Scientist: The target is the ribonuclease P protein component from a Bacteroidales bacterium: MDLSYPKSVRLHLRKDLEDLFTGENVFYNSLFKVYYRKTEDIGYSRFAVTVPKKNFKRAVHRNLLKRRVKESIRLNRSFLPEGRNFDFLLVYRVNEINNYAQIEAMVRNVFKCSKLLEK

The starting nanobody, numbered sequentially, is: QVQLQESGGGLVQAGGSLRLSCAASGRTLSTYPVGWFRQAPGKEREFVAAISSISGKTNYADSVKGRFTISRDNAKNTVYLQMNSLKPEDTAVYYCAAPDYDGYDYESGYWGQGTQVTVSS

Here is the predicted structure of the unmutated complex.
């Protein structure tokens, strides 16, 4: 059994990430730049999270932020539109370490974005 | 470091065609997605077309779909933009770019100097 894929909503294939961020579907909120695309064939949404080194030189800070974002995604996926699945790349676009509550609010904002309801 | 150079711009009458080239030195383009962007005077830079390096998928702005074709020739380390049925509103400086994977954006990536395309009526 391939246990890595069913247990993970992780978007990790370089091909898929490249196709995602070179497309036109992008929006922003105060913490994130979000690339997205529909993935109707898979039956679930997949996520990638990055914290650019240009904004955070220390790996401990980048890993802390990644963990907070990934946990927020895990706990809040139910806010995504029913019957729609997407690939997401979330880029943490600021140079401040935000706390979990701040990050969770903006992850929920991503999932409620009206662009996810368009055709 | 990657240096990108556009060529093939010029003056053409409406309805005409041009082919732009984006050549790289220093590194191969075969491992980078490449995008074409344009900027008309007094306007913000806008997306035109992109081609993925791994899948070869292409994306186009709605304003150019059906008229422009992006392609890649890895043997020549070059990406092309074939522009057909040109309109005066296609007049702009055209740039090719390869993105910065750290930020996942073109703005902090590698850009050419641009090539002028002028479409007269």
């Amino acid at each position: 059994m391939d246990l890595s894929y069913p247990k993970s909503v992780r978007l990790h294939l370089r091909k898929d990430l490249e196709d995602l961020f070179t497309g036109e579907n992008v929006f922003y909120n105060s913490l994130f730049k979000v690339y997205y695309r529909k993935t109707e064939d898979i039956g679930y949404s997949r996520f990638a999270v990055t914290v650019p080194k240009k904004n955070f030189k220390r790996a401990v800070h980048r890993n802390l932020l990644k963990r907070r974002v990934k946990e927020s995604i895990r706990l809040n996926r139910s806010f995504l539109p029913e019957g729609r699945n997407f690939d997401f790349l979330l880029v943490y676009r600021v140079n401040e370490i935000n706390n979990y509550a701040q990050i969770e609010a903006m992850v929920r904002n991503v999932f409620k974005c009206s662009k996810l309801l368009e055709k | 470091q990657v240096q990108l150079q556009e060529s093939g711009g010029g003056l053409v009458q409406a309805g005409g065609s041009l082919r732009l080239s984006c050549a790289a030195s220093g590194r191969t383009l075969s491992t980078y997605p490449v995008g074409w962007f344009r900027q008309a005077p007094g306007k913000e830079r806008e997306f035109v077309a992109a081609i993925s390096s791994i899948s070869g998928k292409t994306n186009y702005a709605d304003s150019v779909k059906g008229r422009f074709t992006i392609s890649r020739d890895n043997a020549k380390n070059t990406v092309y933009l074939q522009m057909n049925s040109l309109k005066p509103e296609d007049t702009a400086v055209y740039y090719c770019a390869a993105p910065d994977y750290d930020g996942y954006d073109y703005e902090s990536g590698y850009w050419g100097q641009g090539t002028q395309v002028t479409v007269s009526s």

Colleague: All structures and binding outcomes here are computed, not measured.

Scientist: The first mutant combines T31D, I54A and P99M. Binder T31 and I54 contact target R14, I54 also meets K15 and E18, and P99 rests against target F21. What happens?

Colleague: A large loss is predicted. No reliable pose emerges, so no single replacement can be blamed.

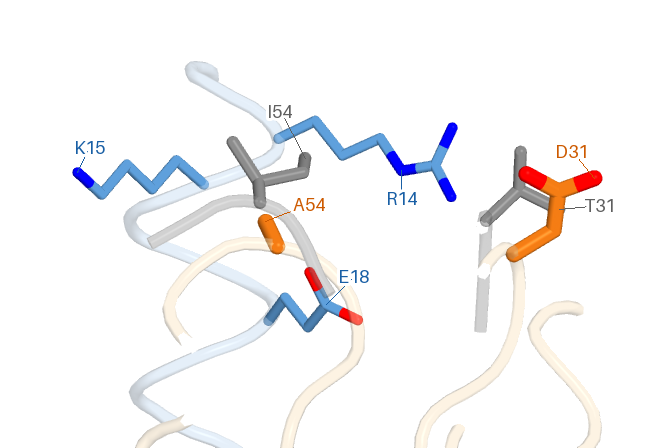
I54A and T31D near target R14, K15 and E18, with old side chains gray, new ones orange and target residues blue. Each close-up shows one of several predicted models, with close polar atoms joined by dashes; only those that persist from model to model count as bonds in the text.

Scientist: What about Y106F in CDR3, where the tyrosine only grazes target T22?

Colleague: That is expected to help, and it enters the working design. The phenylalanine lies against target F21 and T22. Without its hydroxyl, the ring may settle better on this largely nonpolar patch.

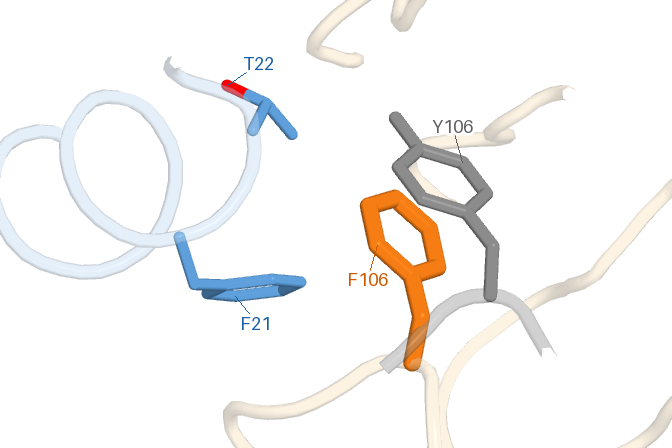
Y106F beside target F21 and T22.

Scientist: Next come Y101L, D102E and D105E. The old residues respectively brush target R14, pair with K53, and pair with K33 while contacting Y35 and V91.

Colleague: Together they are predicted to be harmful. L101 and E102 keep their predecessors' contacts, but E105 trades its partners for target P52. That might explain the loss, though this mutant isolates nothing.

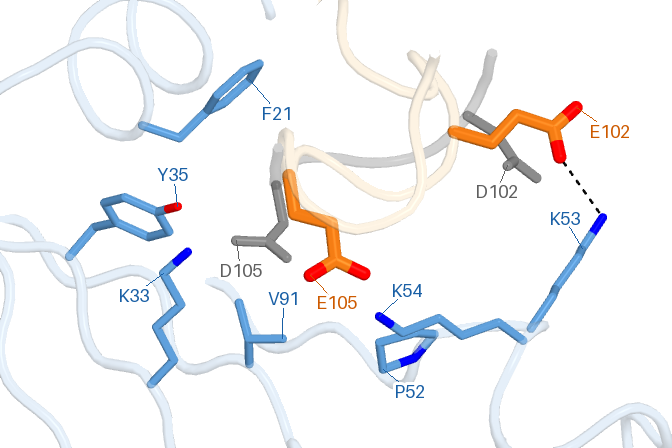
D105E and D102E with target K33, Y35, P52 and K53.

Scientist: And Y32F, K57I and G103R? Binder Y32 has no steady partner, K57 pairs with target D19 near the like-charged K15, and G103 hardly reaches target F21.

Colleague: A predicted gain, so all three carry forward. F32 skims target R14 and E18, and I57 leans on target D19. R103 lies along target P52 and K54, hydrogen-bonds to N55 and makes a backbone bond to K33. Those added contacts could matter, but the credit belongs to the set.

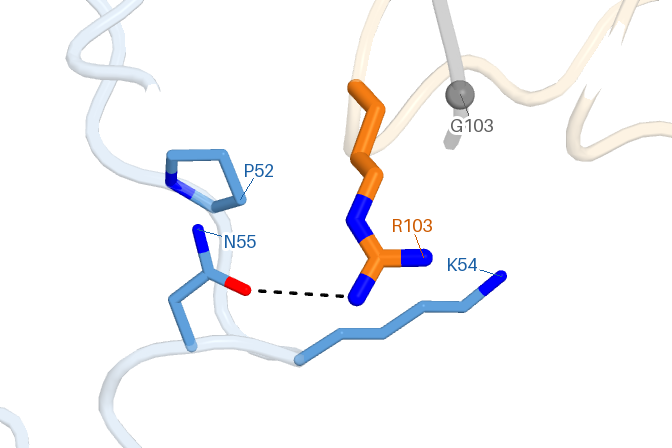
G103R near target P52, K54 and N55, with the old binder overlaid on the new pose.

Scientist: Suppose D105E comes alone. The aspartate forms a salt bridge with target K33.

Colleague: Here it is predicted to be advantageous, and the working design adopts it. The bridge persists, and binder Y101 gains contact with target F21. The longer side chain may suit this pose; its earlier appearance involved different neighbors.

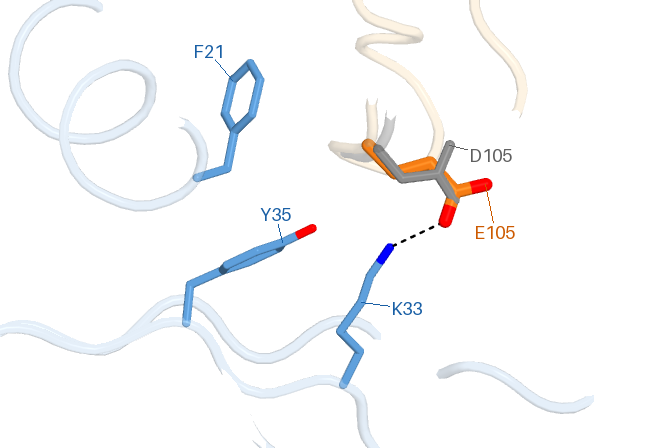
D105E with target F21, K33 and Y35.

Scientist: In CDR2, S52 hydrogen-bonds to target D19 and touches T22. How does S52L fare?

Colleague: It is expected to hurt. Leucine still touches target T22 but cannot make the hydrogen bond, and binder S55 and I57 also lose target D19. Its bulk probably displaces the loop.

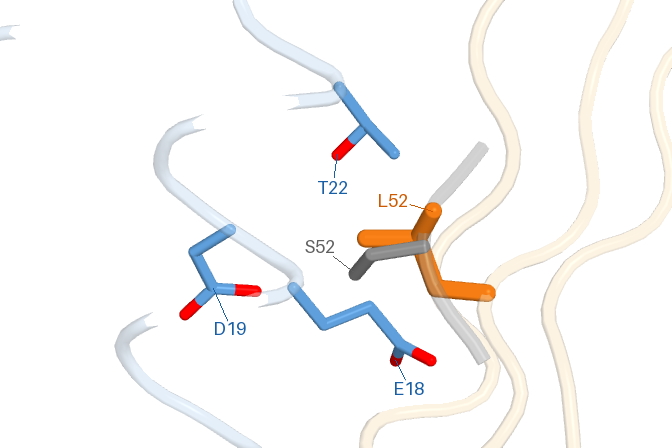
S52L near target E18, D19 and T22.

Scientist: Binder S55 also hydrogen-bonds to target D19. What does S55Y do?

Colleague: It gives a predicted loss. Tyrosine contacts target D19 and bonds to K15 instead, while binder S53 and I54 each give up a contact. The ring may be too large to sit neatly against this target helix.

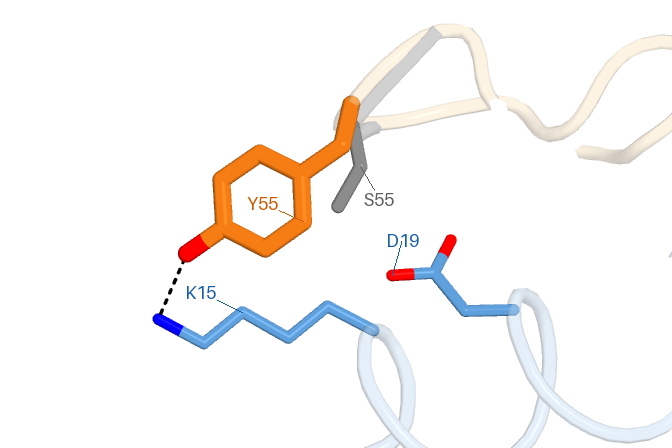
S55Y beside target K15 and D19.

Scientist: Take T31R, S52D and Y101T together. The original residues contact target R14, then D19 and T22, then E18 and F21, respectively.

Colleague: This mutant is predicted to be severely damaging, with no dependable pose. Arginine near target R14 and aspartate near target D19 could both be repelled, but their effects are not separated.

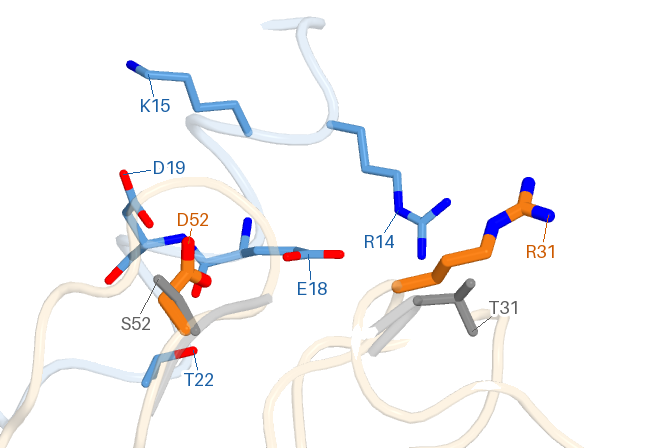
S52D and T31R overlaid on the earlier design's pose, near target R14, E18 and D19.

Scientist: What of Y101K alone? The tyrosine hydrogen-bonds to target E18 and rests on F21.

Colleague: It is expected to hurt badly. Lysine finds no steady partner, and binder D100 loses its salt bridge to target K54. A charged side chain seems a poor match for target F21.

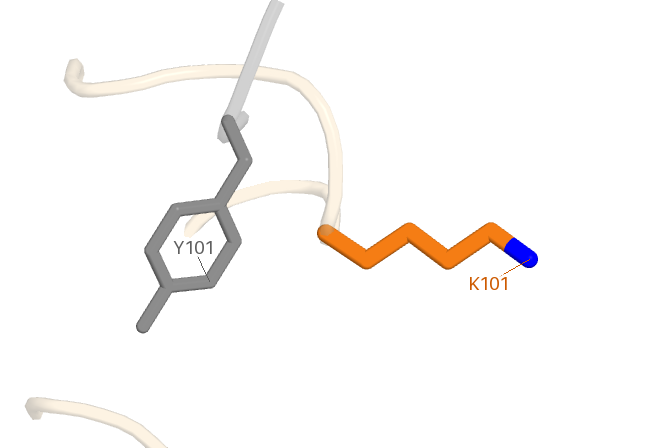
Y101K, with the old binder overlaid on the new pose.

Scientist: Then R103W? The arginine lies along target P52 and the like-charged K54, with hydrogen bonds to N55 and, through the backbone, K33.

Colleague: That is a large predicted loss. Tryptophan keeps the backbone bond and touches target P52, N55 and R93, but the N55 hydrogen bond goes, as does binder Y104's backbone bond to target K33. A rigid ring may disturb a loop that accommodates flexible arginine.

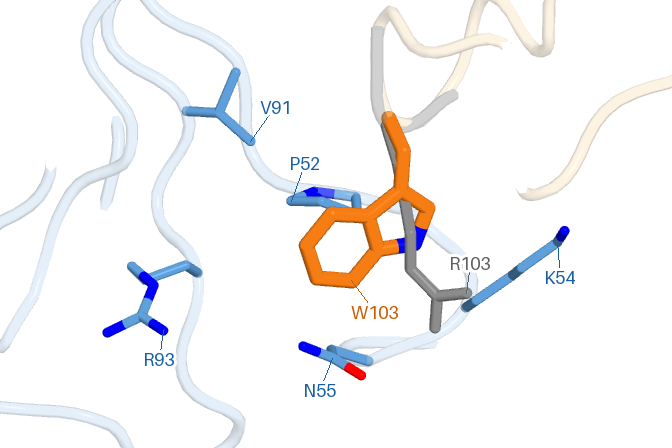
R103W among target P52, K54, N55 and R93.

Scientist: Back to binder S52, with its contacts to target D19 and T22. How about S52K?

Colleague: It is predicted to be very harmful. Lysine forms a salt bridge with target D19, yet binder S55 loses its bond there, and binder P33 and I54 lose target F21 and R14. Fit apparently matters more here than complementary charge.

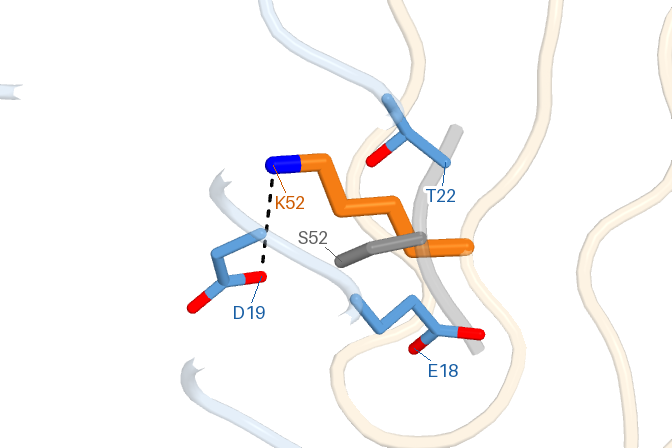
S52K near target E18, D19 and T22.

Scientist: Another mutant has S52G, S55Y and E105R. Both serines bond to target D19, and the glutamate pairs with target K33.

Colleague: The predicted loss is large, and the binder cannot be placed with confidence. Removing both serines while putting a positive charge near target K33 plausibly undermines both loops.

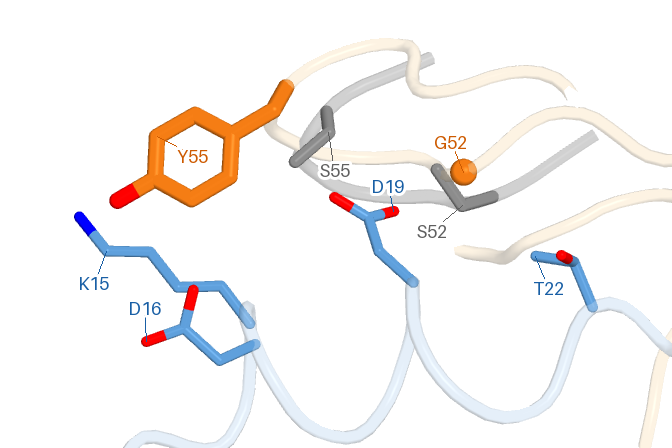
S55Y and S52G with target K15, D16, D19 and T22.

Scientist: And S53R, I54E and D102V? The serine bonds to target E18, the isoleucine covers R14 and K15, and the aspartate bonds to the target backbone at K53 and K54.

Colleague: These are expected to hurt greatly. With no trustworthy pose, lost hydrogen bonds are only a possible cause.

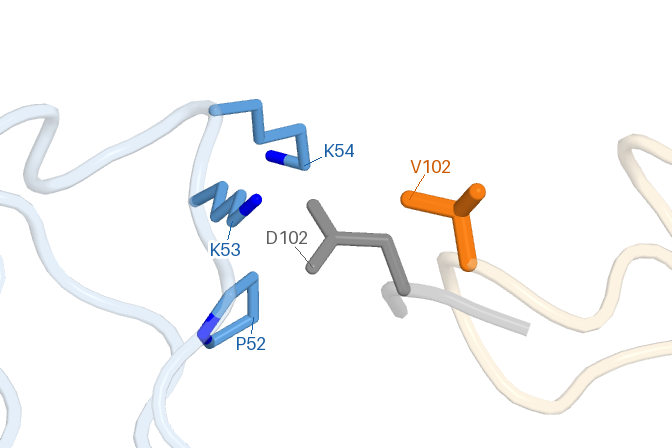
D102V beside target P52, K53 and K54.

Scientist: I57K restores the starting lysine where isoleucine touches target D19. Does it matter?

Colleague: It is predicted to be harmless, with no clear gain, so the working design keeps I57. The lysine sits near the like-charged target R37, seemingly at little net cost.

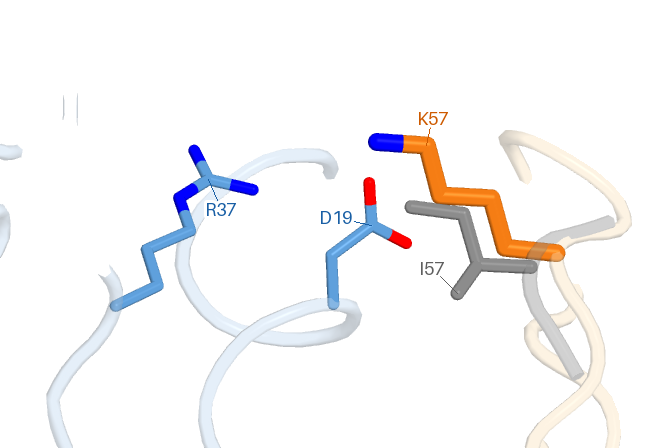
I57K with target D19 and R37.

Scientist: What if S55D replaces the serine bonded to target D19?

Colleague: That is predicted to be highly damaging. Aspartate pairs with target K15, but binder S52 and I57 lose target D19. Repulsion between the aspartates likely outweighs the new salt bridge. As with tyrosine, reaching target K15 does not compensate.

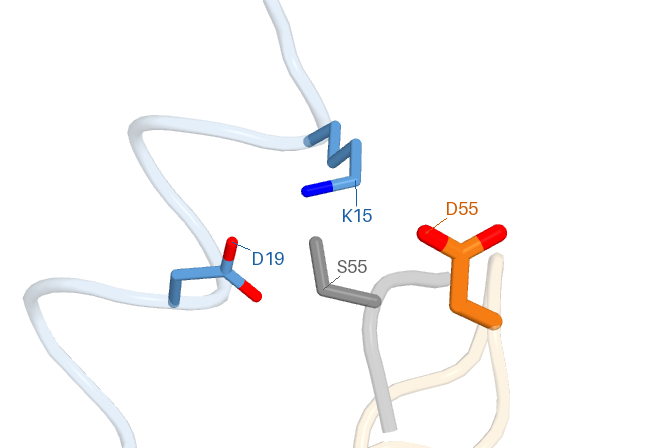
S55D beside target K15 and D19.

Scientist: I54G removes the side chain lying against target R14 and K15. What follows?

Colleague: It is predicted to be tolerated, leaving the working design unchanged. Glycine only grazes target K15, which suggests that the isoleucine's packing contributes little.

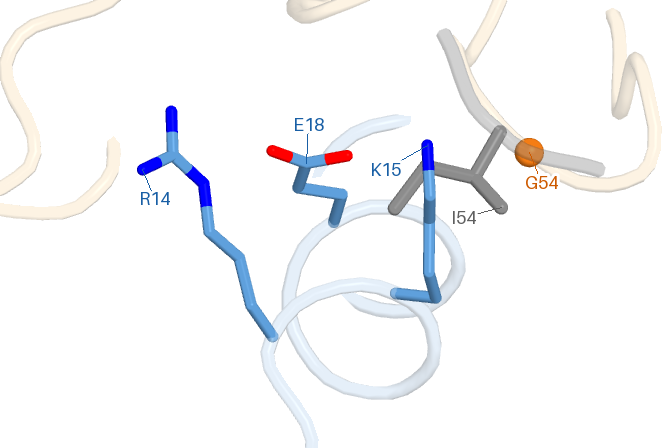
I54G near target R14, K15 and E18.

Scientist: And I57Q, at the isoleucine resting on target D19?

Colleague: Essentially no change is predicted, and I57 stays. Glutamine keeps that contact and bonds to the backbone of target D19, but lost packing by binder P33 and S52 may offset this.

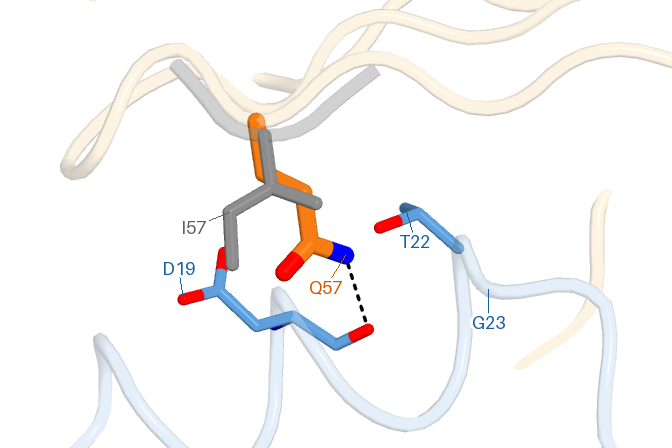
I57Q with target D19, T22 and G23.

Scientist: How does Y101M do, given the tyrosine's bond to target E18 and contact with F21?

Colleague: It is expected to help, and joins the working design. Methionine gives up the bond but keeps target F21, while binder S52 and D100 add packing against target E18 and K54. Considering the lysine result, nonpolar contact seems more important here than the hydrogen bond.

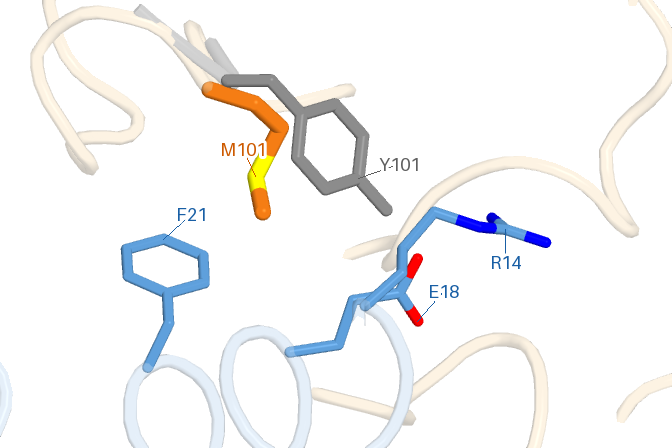
Y101M near target R14, E18 and F21.

Scientist: Which design is best overall?

Colleague: The one carrying Y32F, K57I, Y101M, G103R, D105E and Y106F, a large predicted gain over the start with a confidently modelled interface: QVQLQESGGGLVQAGGSLRLSCAASGRTLSTFPVGWFRQAPGKEREFVAAISSISGITNYADSVKGRFTISRDNAKNTVYLQMNSLKPEDTAVYYCAAPDMDRYEFESGYWGQGTQVTVSS

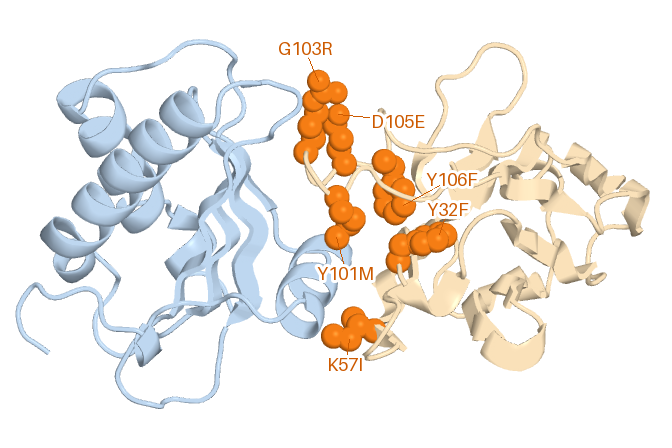
The final complex, with the target pale blue, the binder pale orange and changed side chains as orange spheres.

Scientist: So what does this target want from a binder?

Colleague: The predictions favor nonpolar side chains around target F21, supplied by binder M101 and F106 alongside P33, P99 and Y104. They also favor binder E105 opposite target K33, and a long, hydrogen-bonding R103 that joins D102 along the target's P52 to N55 loop. In CDR2, they favor small hydroxyl-bearing residues, with S52 and S55 bonding to target D19 and S53 to target E18. Binder positions 54 and 57 look more forgiving.

They disfavor bulk or charge at binder 52 and 55, lysine at 101 and tryptophan at 103. Even a new salt bridge can be a predicted loss when it costs the surrounding hydrogen bonds and packing.